# Shaping a nanobody against a Bacillaceae monooxygenase

The target is an antibiotic biosynthesis monooxygenase from Bacillaceae, possibly a single domain of the protein. Its binding site combines a largely helical stretch with a segment of strand. All structures and binding outcomes here are computed from models of the complex, not measured.

Target sequence: MFINQANFEGDKFNEDKIIEKIKNTIDQTKDVQGLLALECWKKKRNELVEYVLVTKWTTKKEFITWLSREEHVNEHKEMNKQEKQGISENRIFKKTIFQYEGVEVTEL

Starting nanobody: QVQLVESGGGSVQAGGSLRLSCAASGYLDDLASVAWFRQAPGKGDERVAVILIEDSDTNYADSVKGRFTISQDNAKNTVYLQMNSLKPEDTALYYCASVNLSYTDPDLYNWGQGTQVTVSS

Numbering is sequential along each chain and follows no antibody scheme. The target's helical stretch runs from Lys60 to Asn80, and its strand segment from Lys95 to Gln99. The nanobody meets the site with its framework and its loops CDR1, CDR2 and CDR3. Each round mutates the best design so far and is judged against it.

## CDR2 and CDR3 across the site

Round 1 makes L52T in CDR2, and predicted binding is weaker. Leu52 lies against target Lys61, whose long hydrocarbon stem offers a nonpolar surface. Threonine is shorter and more polar, so it may cover that stem poorly, although the model gives no reliable placement to confirm this.

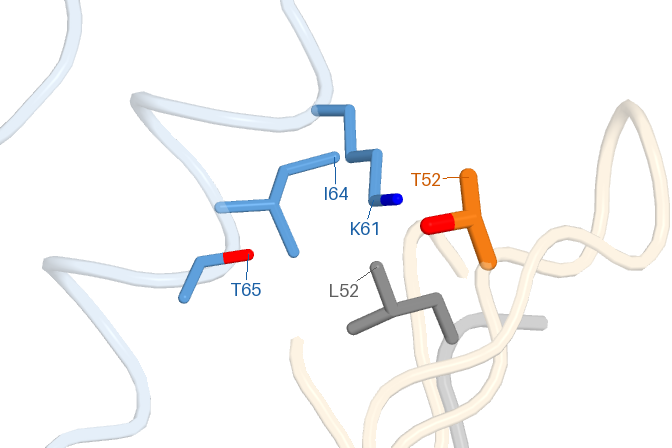
L52T beside target Lys61, Ile64 and Thr65, with the old side chain gray, the new one orange and target residues blue. Dashes in these pictures mark polar contacts in a single prediction; the text goes by what most predictions agree on, which may be fewer bonds.

Round 2 introduces T104S in CDR3, and the nanobody is predicted to bind more tightly. Thr104 has no stable contact with the target, while serine just grazes target Lys95. Nearby, binder Asp105 gains a salt bridge to that lysine, and binder Leu108 leaves target Ile97. Removing threonine's methyl group may let the loop settle differently. T104S is carried forward.

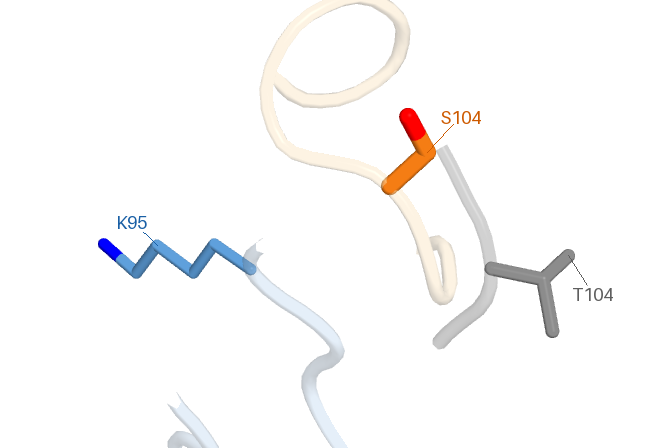
T104S near target Lys95, with the old binder superposed on the new pose.

In round 3, A97F at the base of CDR3 weakens predicted binding. Alanine only brushes target Val73, whereas phenylalanine presses against both Val73 and Ser68. Binder Arg47 and Leu52 also gain contacts, but the binder loses the hydrogen bond from Ser33 to target Ser68, the Asp105 salt bridge, and Leu108's contact with target Leu67. The ring seems to win its contacts by disturbing its neighbors.

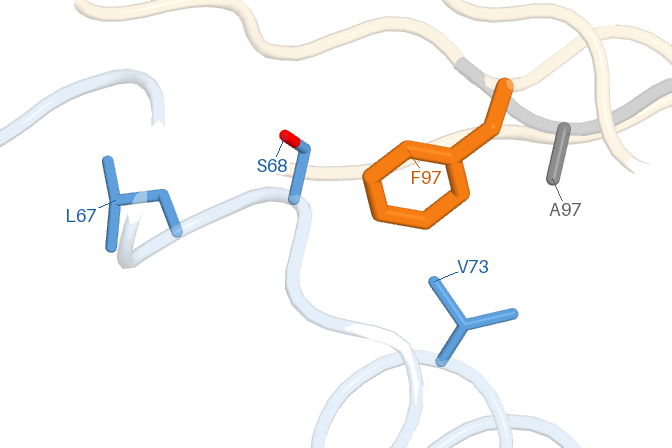
A97F with target Leu67, Ser68 and Val73.

Round 4 tries L52Q in CDR2, which is predicted to bind more weakly. No dependable pose emerges to replace leucine's contact with target Lys61. Glutamine has the length that threonine lacks, so the two results together suggest that polarity is unwelcome here.

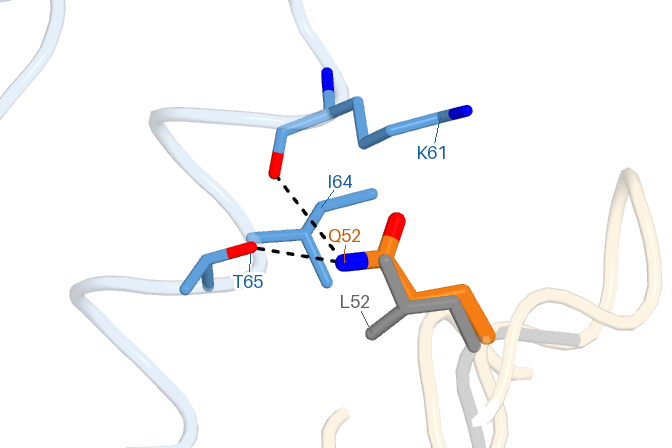
L52Q with target Lys61, Ile64 and Thr65.

## Along CDR3

With Y103I in round 5, predicted binding weakens. Tyr103 rests against target Phe98 and forms a backbone hydrogen bond with target Ile97, while isoleucine keeps no lasting contact. A side-chain change can thus cost a main-chain bond, perhaps because the aromatic ring helps hold the loop beside the strand.

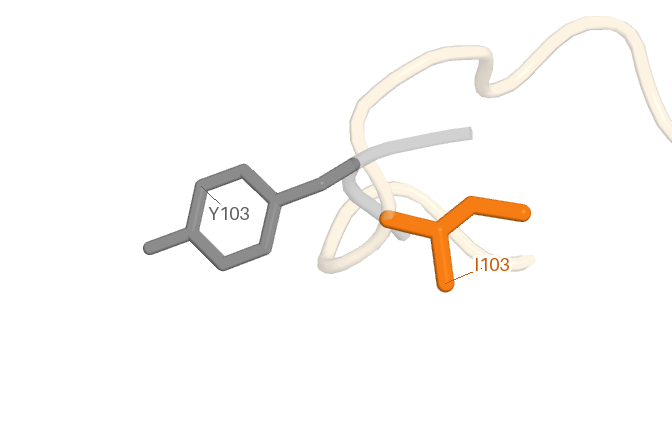
Y103I with the old binder superposed on the new pose and no target residue near enough to draw.

Round 6 makes Y109M, and this variant is predicted to bind more weakly. Tyr109 lies against target His72, Val73 and His76, and hydrogen-bonds to His72 and the backbone of target Leu67. Methionine offers neither a flat ring nor a hydroxyl, and its complex cannot be modeled with confidence.

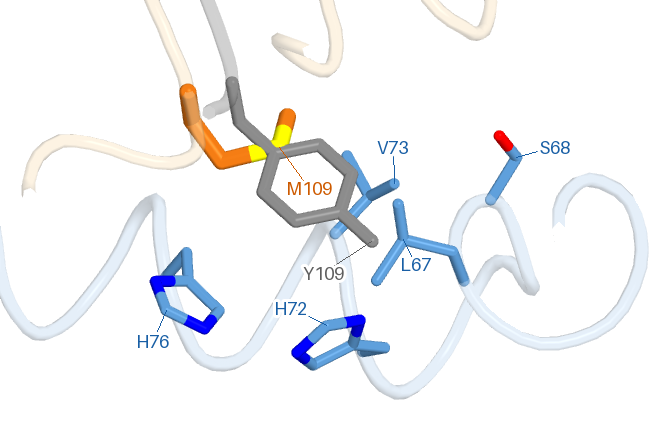
Y109M with target Leu67, Ser68, His72, Val73 and His76.

Round 7 tests Y109F, and predicted binding is again weaker. Phenylalanine still meets target Val73 and His76, but the hydrogen bonds disappear, and binder Leu108 loses target Leu67. Because the two side chains differ only by a hydroxyl, this comparison points to that group as important.

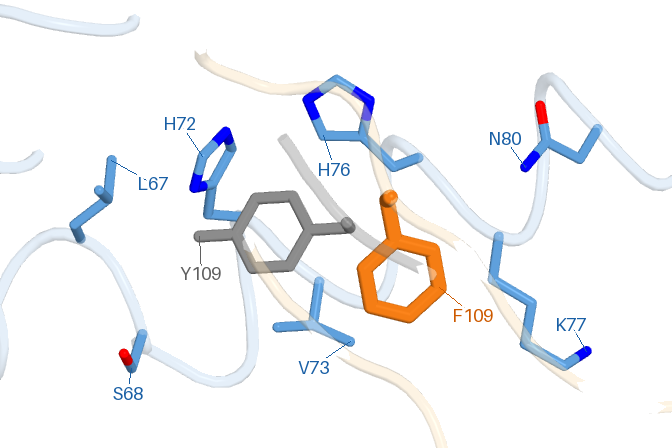
Y109F with target Leu67, Ser68, His72, Val73, His76, Lys77 and Asn80.

In round 8, S102W makes predicted binding much weaker. Ser102 makes only glancing contact with target Ile97, and the tryptophan variant has no trustworthy pose. The large indole may crowd the target or distort the loop: a lightly engaged residue does not necessarily have room to grow.

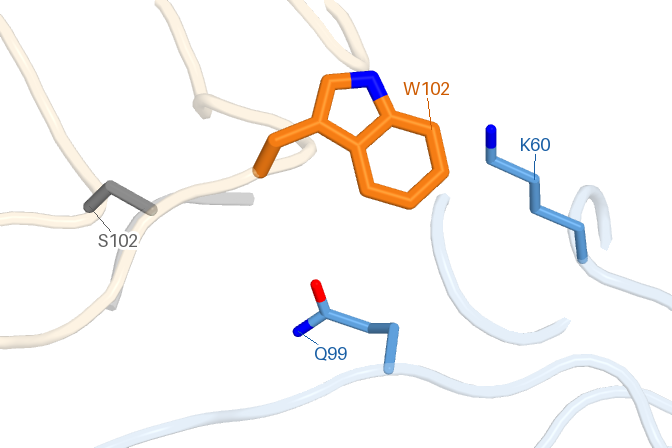
S102W near target Lys60 and Gln99, with the variant superposed on the earlier design's pose.

Round 9 brings Y109S, which is predicted to bind more weakly. Its placement is uncertain, but serine is probably too short to reach tyrosine's partners, including the backbone of target Leu67. The position appears to need both the hydroxyl and the ring that positions it.

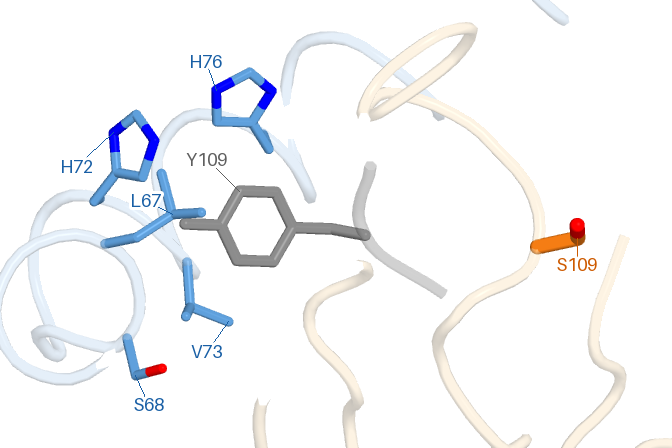
Y109S with target Leu67, Ser68, His72, Val73 and His76, the variant superposed on the earlier design's pose.

## CDR1 and CDR2 against the helical face

Round 10 makes D55L in CDR2, and predicted binding falls. Asp55 forms a salt bridge with target Lys61, which leucine can only lean against. Binder Leu52 shifts from Lys61 to target Ile64, binder Asp57 loses its packing with Lys61, and the Asp105 salt bridge goes too. Binder Trp111 gains target Val73, but nonpolar contact seems a poor exchange for charge pairing.

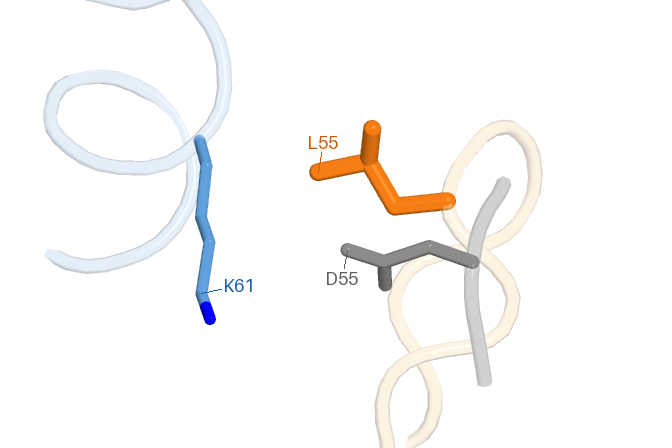
D55L beside target Lys61.

Round 11 introduces S33R in CDR1, and the nanobody is predicted to bind far more weakly. Ser33 hydrogen-bonds to target Ser68, while the arginine variant yields no convincing complex. A long, charged side chain may be hard to accommodate near target Ile64 and the like-charged Lys61.

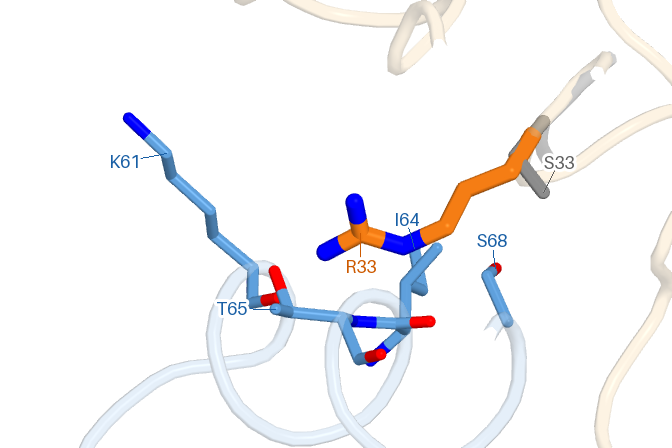
S33R with target Lys61, Ile64, Thr65 and Ser68, the variant superposed on the earlier design's pose.

In round 12, L52F in CDR2 leaves predicted binding about the same. Phenylalanine keeps the contact with target Lys61 and adds Ile64. Binder Arg47 gains hydrogen bonds to target Ser68 and the Thr65 backbone, while binder Ser33 and Tyr109 lose theirs to target Ser68 and His72, respectively. The position evidently tolerates a larger nonpolar group, but with no net gain, Leu52 stays.

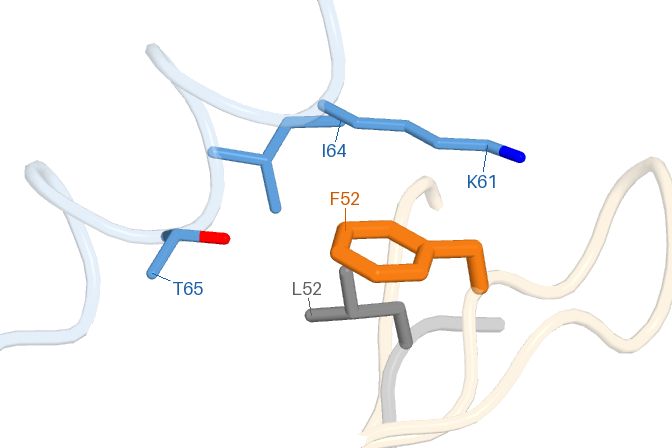
L52F with target Lys61, Ile64 and Thr65.

Round 13 tries S33F in CDR1, and predicted binding is stronger. The serine's hydrogen bond gives way to a ring nestled against target Ile64, Leu67, Ser68 and Val73, and binder Asp45 gains a backbone hydrogen bond to target Asn74. Covering this largely hydrophobic patch apparently outweighs the loss of the Asp105 salt bridge and of binder Val99's packing with Leu67. It also suggests that arginine's difficulty was charge or shape more than size. S33F joins T104S in the best design so far.

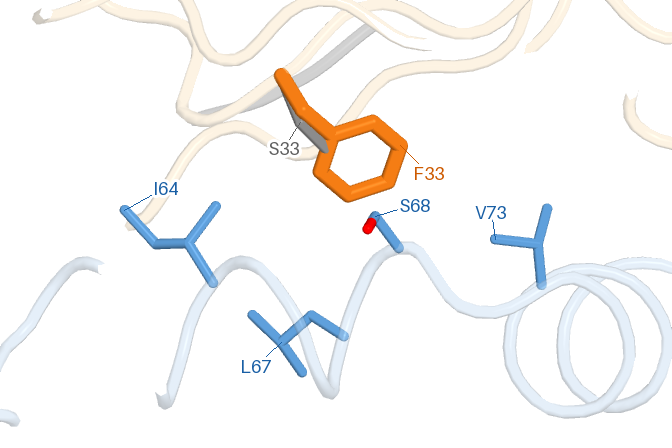
S33F with target Ile64, Leu67, Ser68 and Val73.

## The loops around target Ile64 and Leu67

Round 14 makes V99P in CDR3, and predicted binding is much weaker. Val99 now only skims target Leu67, so losing that contact would hardly explain the result. Proline restricts the backbone and removes its amide hydrogen, which may misshape the loop, though no reliable pose is available to check.

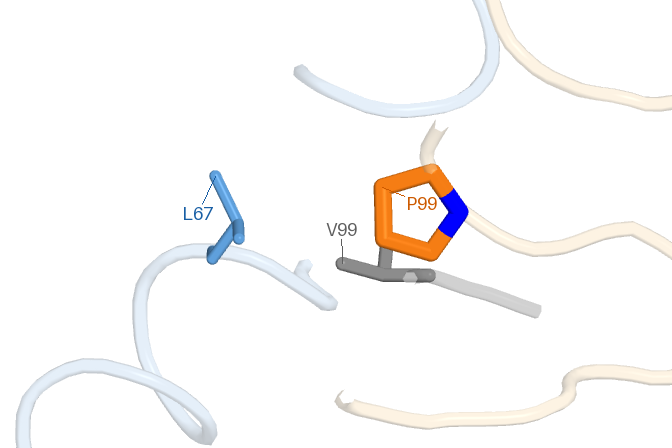
V99P beside target Leu67.

Round 15 repeats Y109F, now with Phe33 present, and the variant is predicted to bind more weakly. The ring contacts target His72, Val73 and His76, but the hydrogen bonds to His72 and the Leu67 backbone vanish, and binder Phe33 loses Val73. The hydroxyl appears to matter in both backgrounds.

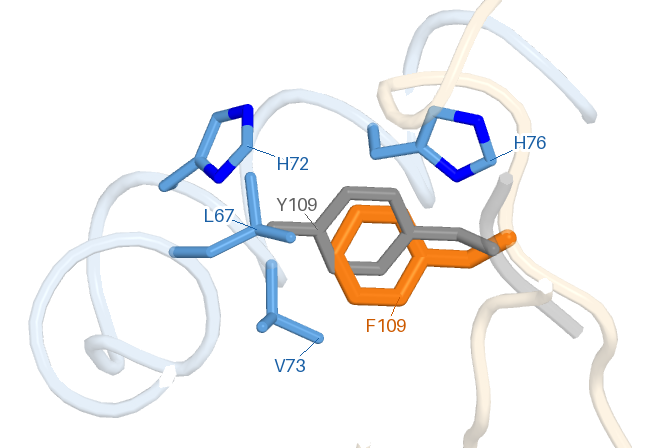
Y109F with target Leu67, His72, Val73 and His76.

With A32F in CDR1, round 16 gives far weaker predicted binding. Ala32 already sits against target Ile64, and the variant cannot be placed reliably. A ring probably has no room here, even though one is favored at the very next position.

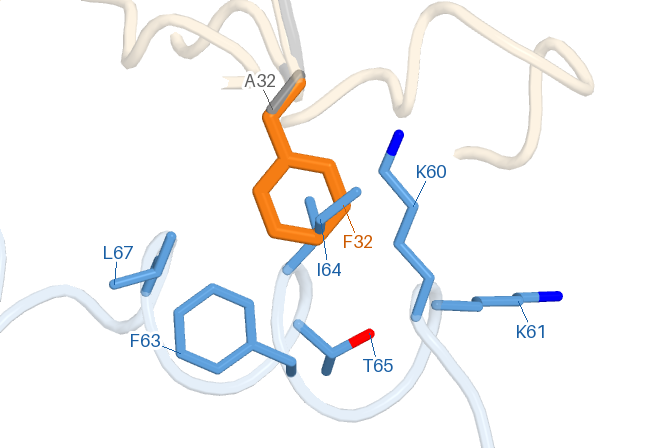
A32F with target Lys60, Lys61, Phe63, Ile64, Thr65 and Leu67, the variant superposed on the earlier design's pose.

## The loops near the target's lysines

Round 17 tests D57W in CDR2, which weakens predicted binding. Asp57 both lies against target Lys61 and forms a salt bridge with it, and tryptophan keeps only the packing. Binder Leu52 and Leu101 gain target Ile64 and Gln99, respectively, while binder Tyr95 loses its packing with target Lys77. As at position 55, the negative charge seems worth more than added bulk.

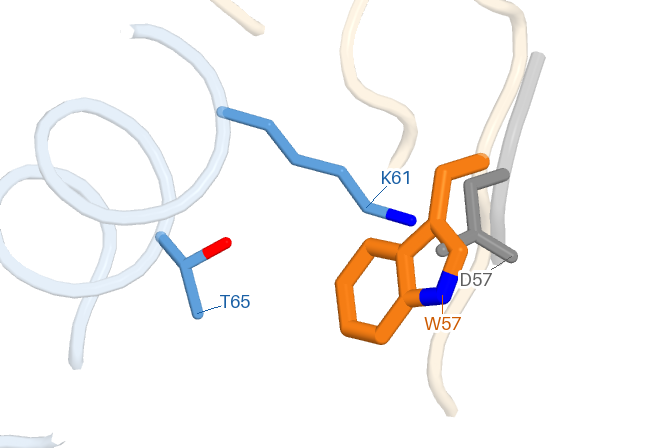
D57W with target Lys61 and Thr65.

In round 18, P106K in CDR3 is predicted to bind more tightly. Pro106 sits at the fringe of target Lys95 and Ile97, whereas the new residue forms a backbone-to-backbone hydrogen bond with Lys95. Both residues are positive, so the likely benefit is in the main chain, which gains flexibility and an amide hydrogen when proline goes. Binder Arg47 adds a hydrogen bond to target Ser68. Target Val73 gains binder Trp111 and loses Phe33, and binder Tyr109 gives up its bond to target His72. P106K is kept.

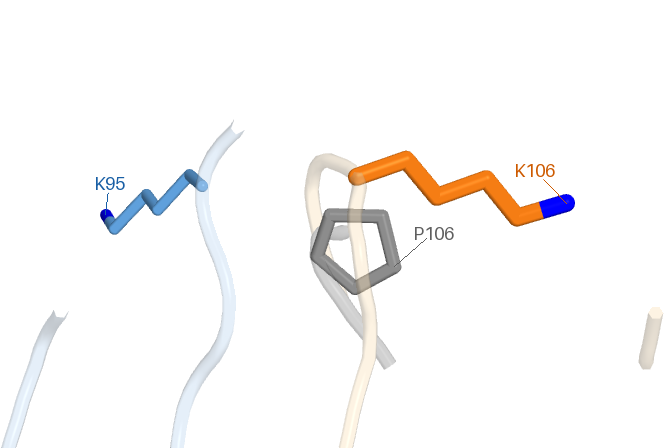
P106K beside target Lys95.

## The complete interface

The best design overall carries S33F, T104S and P106K. It is predicted to bind far more tightly than the starting nanobody, and its modeled interface is moderately confident.

Final nanobody: QVQLVESGGGSVQAGGSLRLSCAASGYLDDLAFVAWFRQAPGKGDERVAVILIEDSDTNYADSVKGRFTISQDNAKNTVYLQMNSLKPEDTALYYCASVNLSYSDKDLYNWGQGTQVTVSS

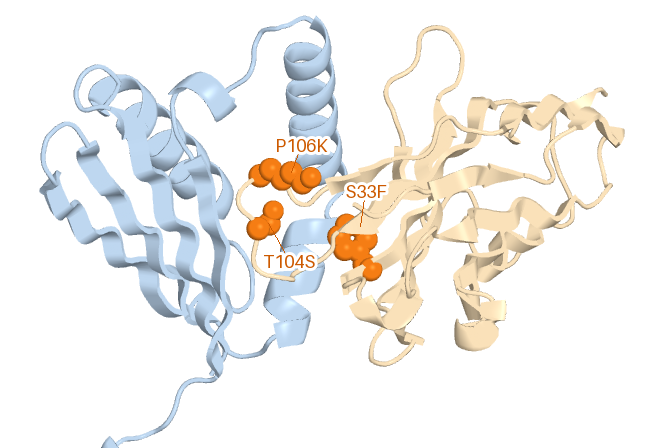
The whole final complex, with the target pale blue, the binder pale orange and side chains that differ from the start as orange spheres.

On the helical face, the predictions favor an aromatic ring at binder position 33 to cover target Ile64 and Leu67, with a small neighbor at 32. They favor tyrosine at 109, which meets target Val73 and His76 and keeps its hydrogen bond to the Leu67 backbone even when the bond to His72 is lost. Target Lys61 is best served by aspartates at binder positions 55 and 57 and by leucine or phenylalanine at 52. Framework residues Phe37, Asp45, Arg47, Tyr95 and Trp111 engage the target from Ser68 to Asn80, although no round tests them.

Along the strand, the predictions favor main-chain pairing, with binder Ser104 bonded to target Ile97 and binder Lys106 to target Lys95. Tyrosine is preferred to isoleucine at binder position 103, though it is not among the final model's contacts. In the binder, the changes to avoid are large rings at 32, 97 and 102, arginine at 33, polar residues at 52, proline at 99 or 106, and any loss of the acids at 55 and 57 or the tyrosine at 109.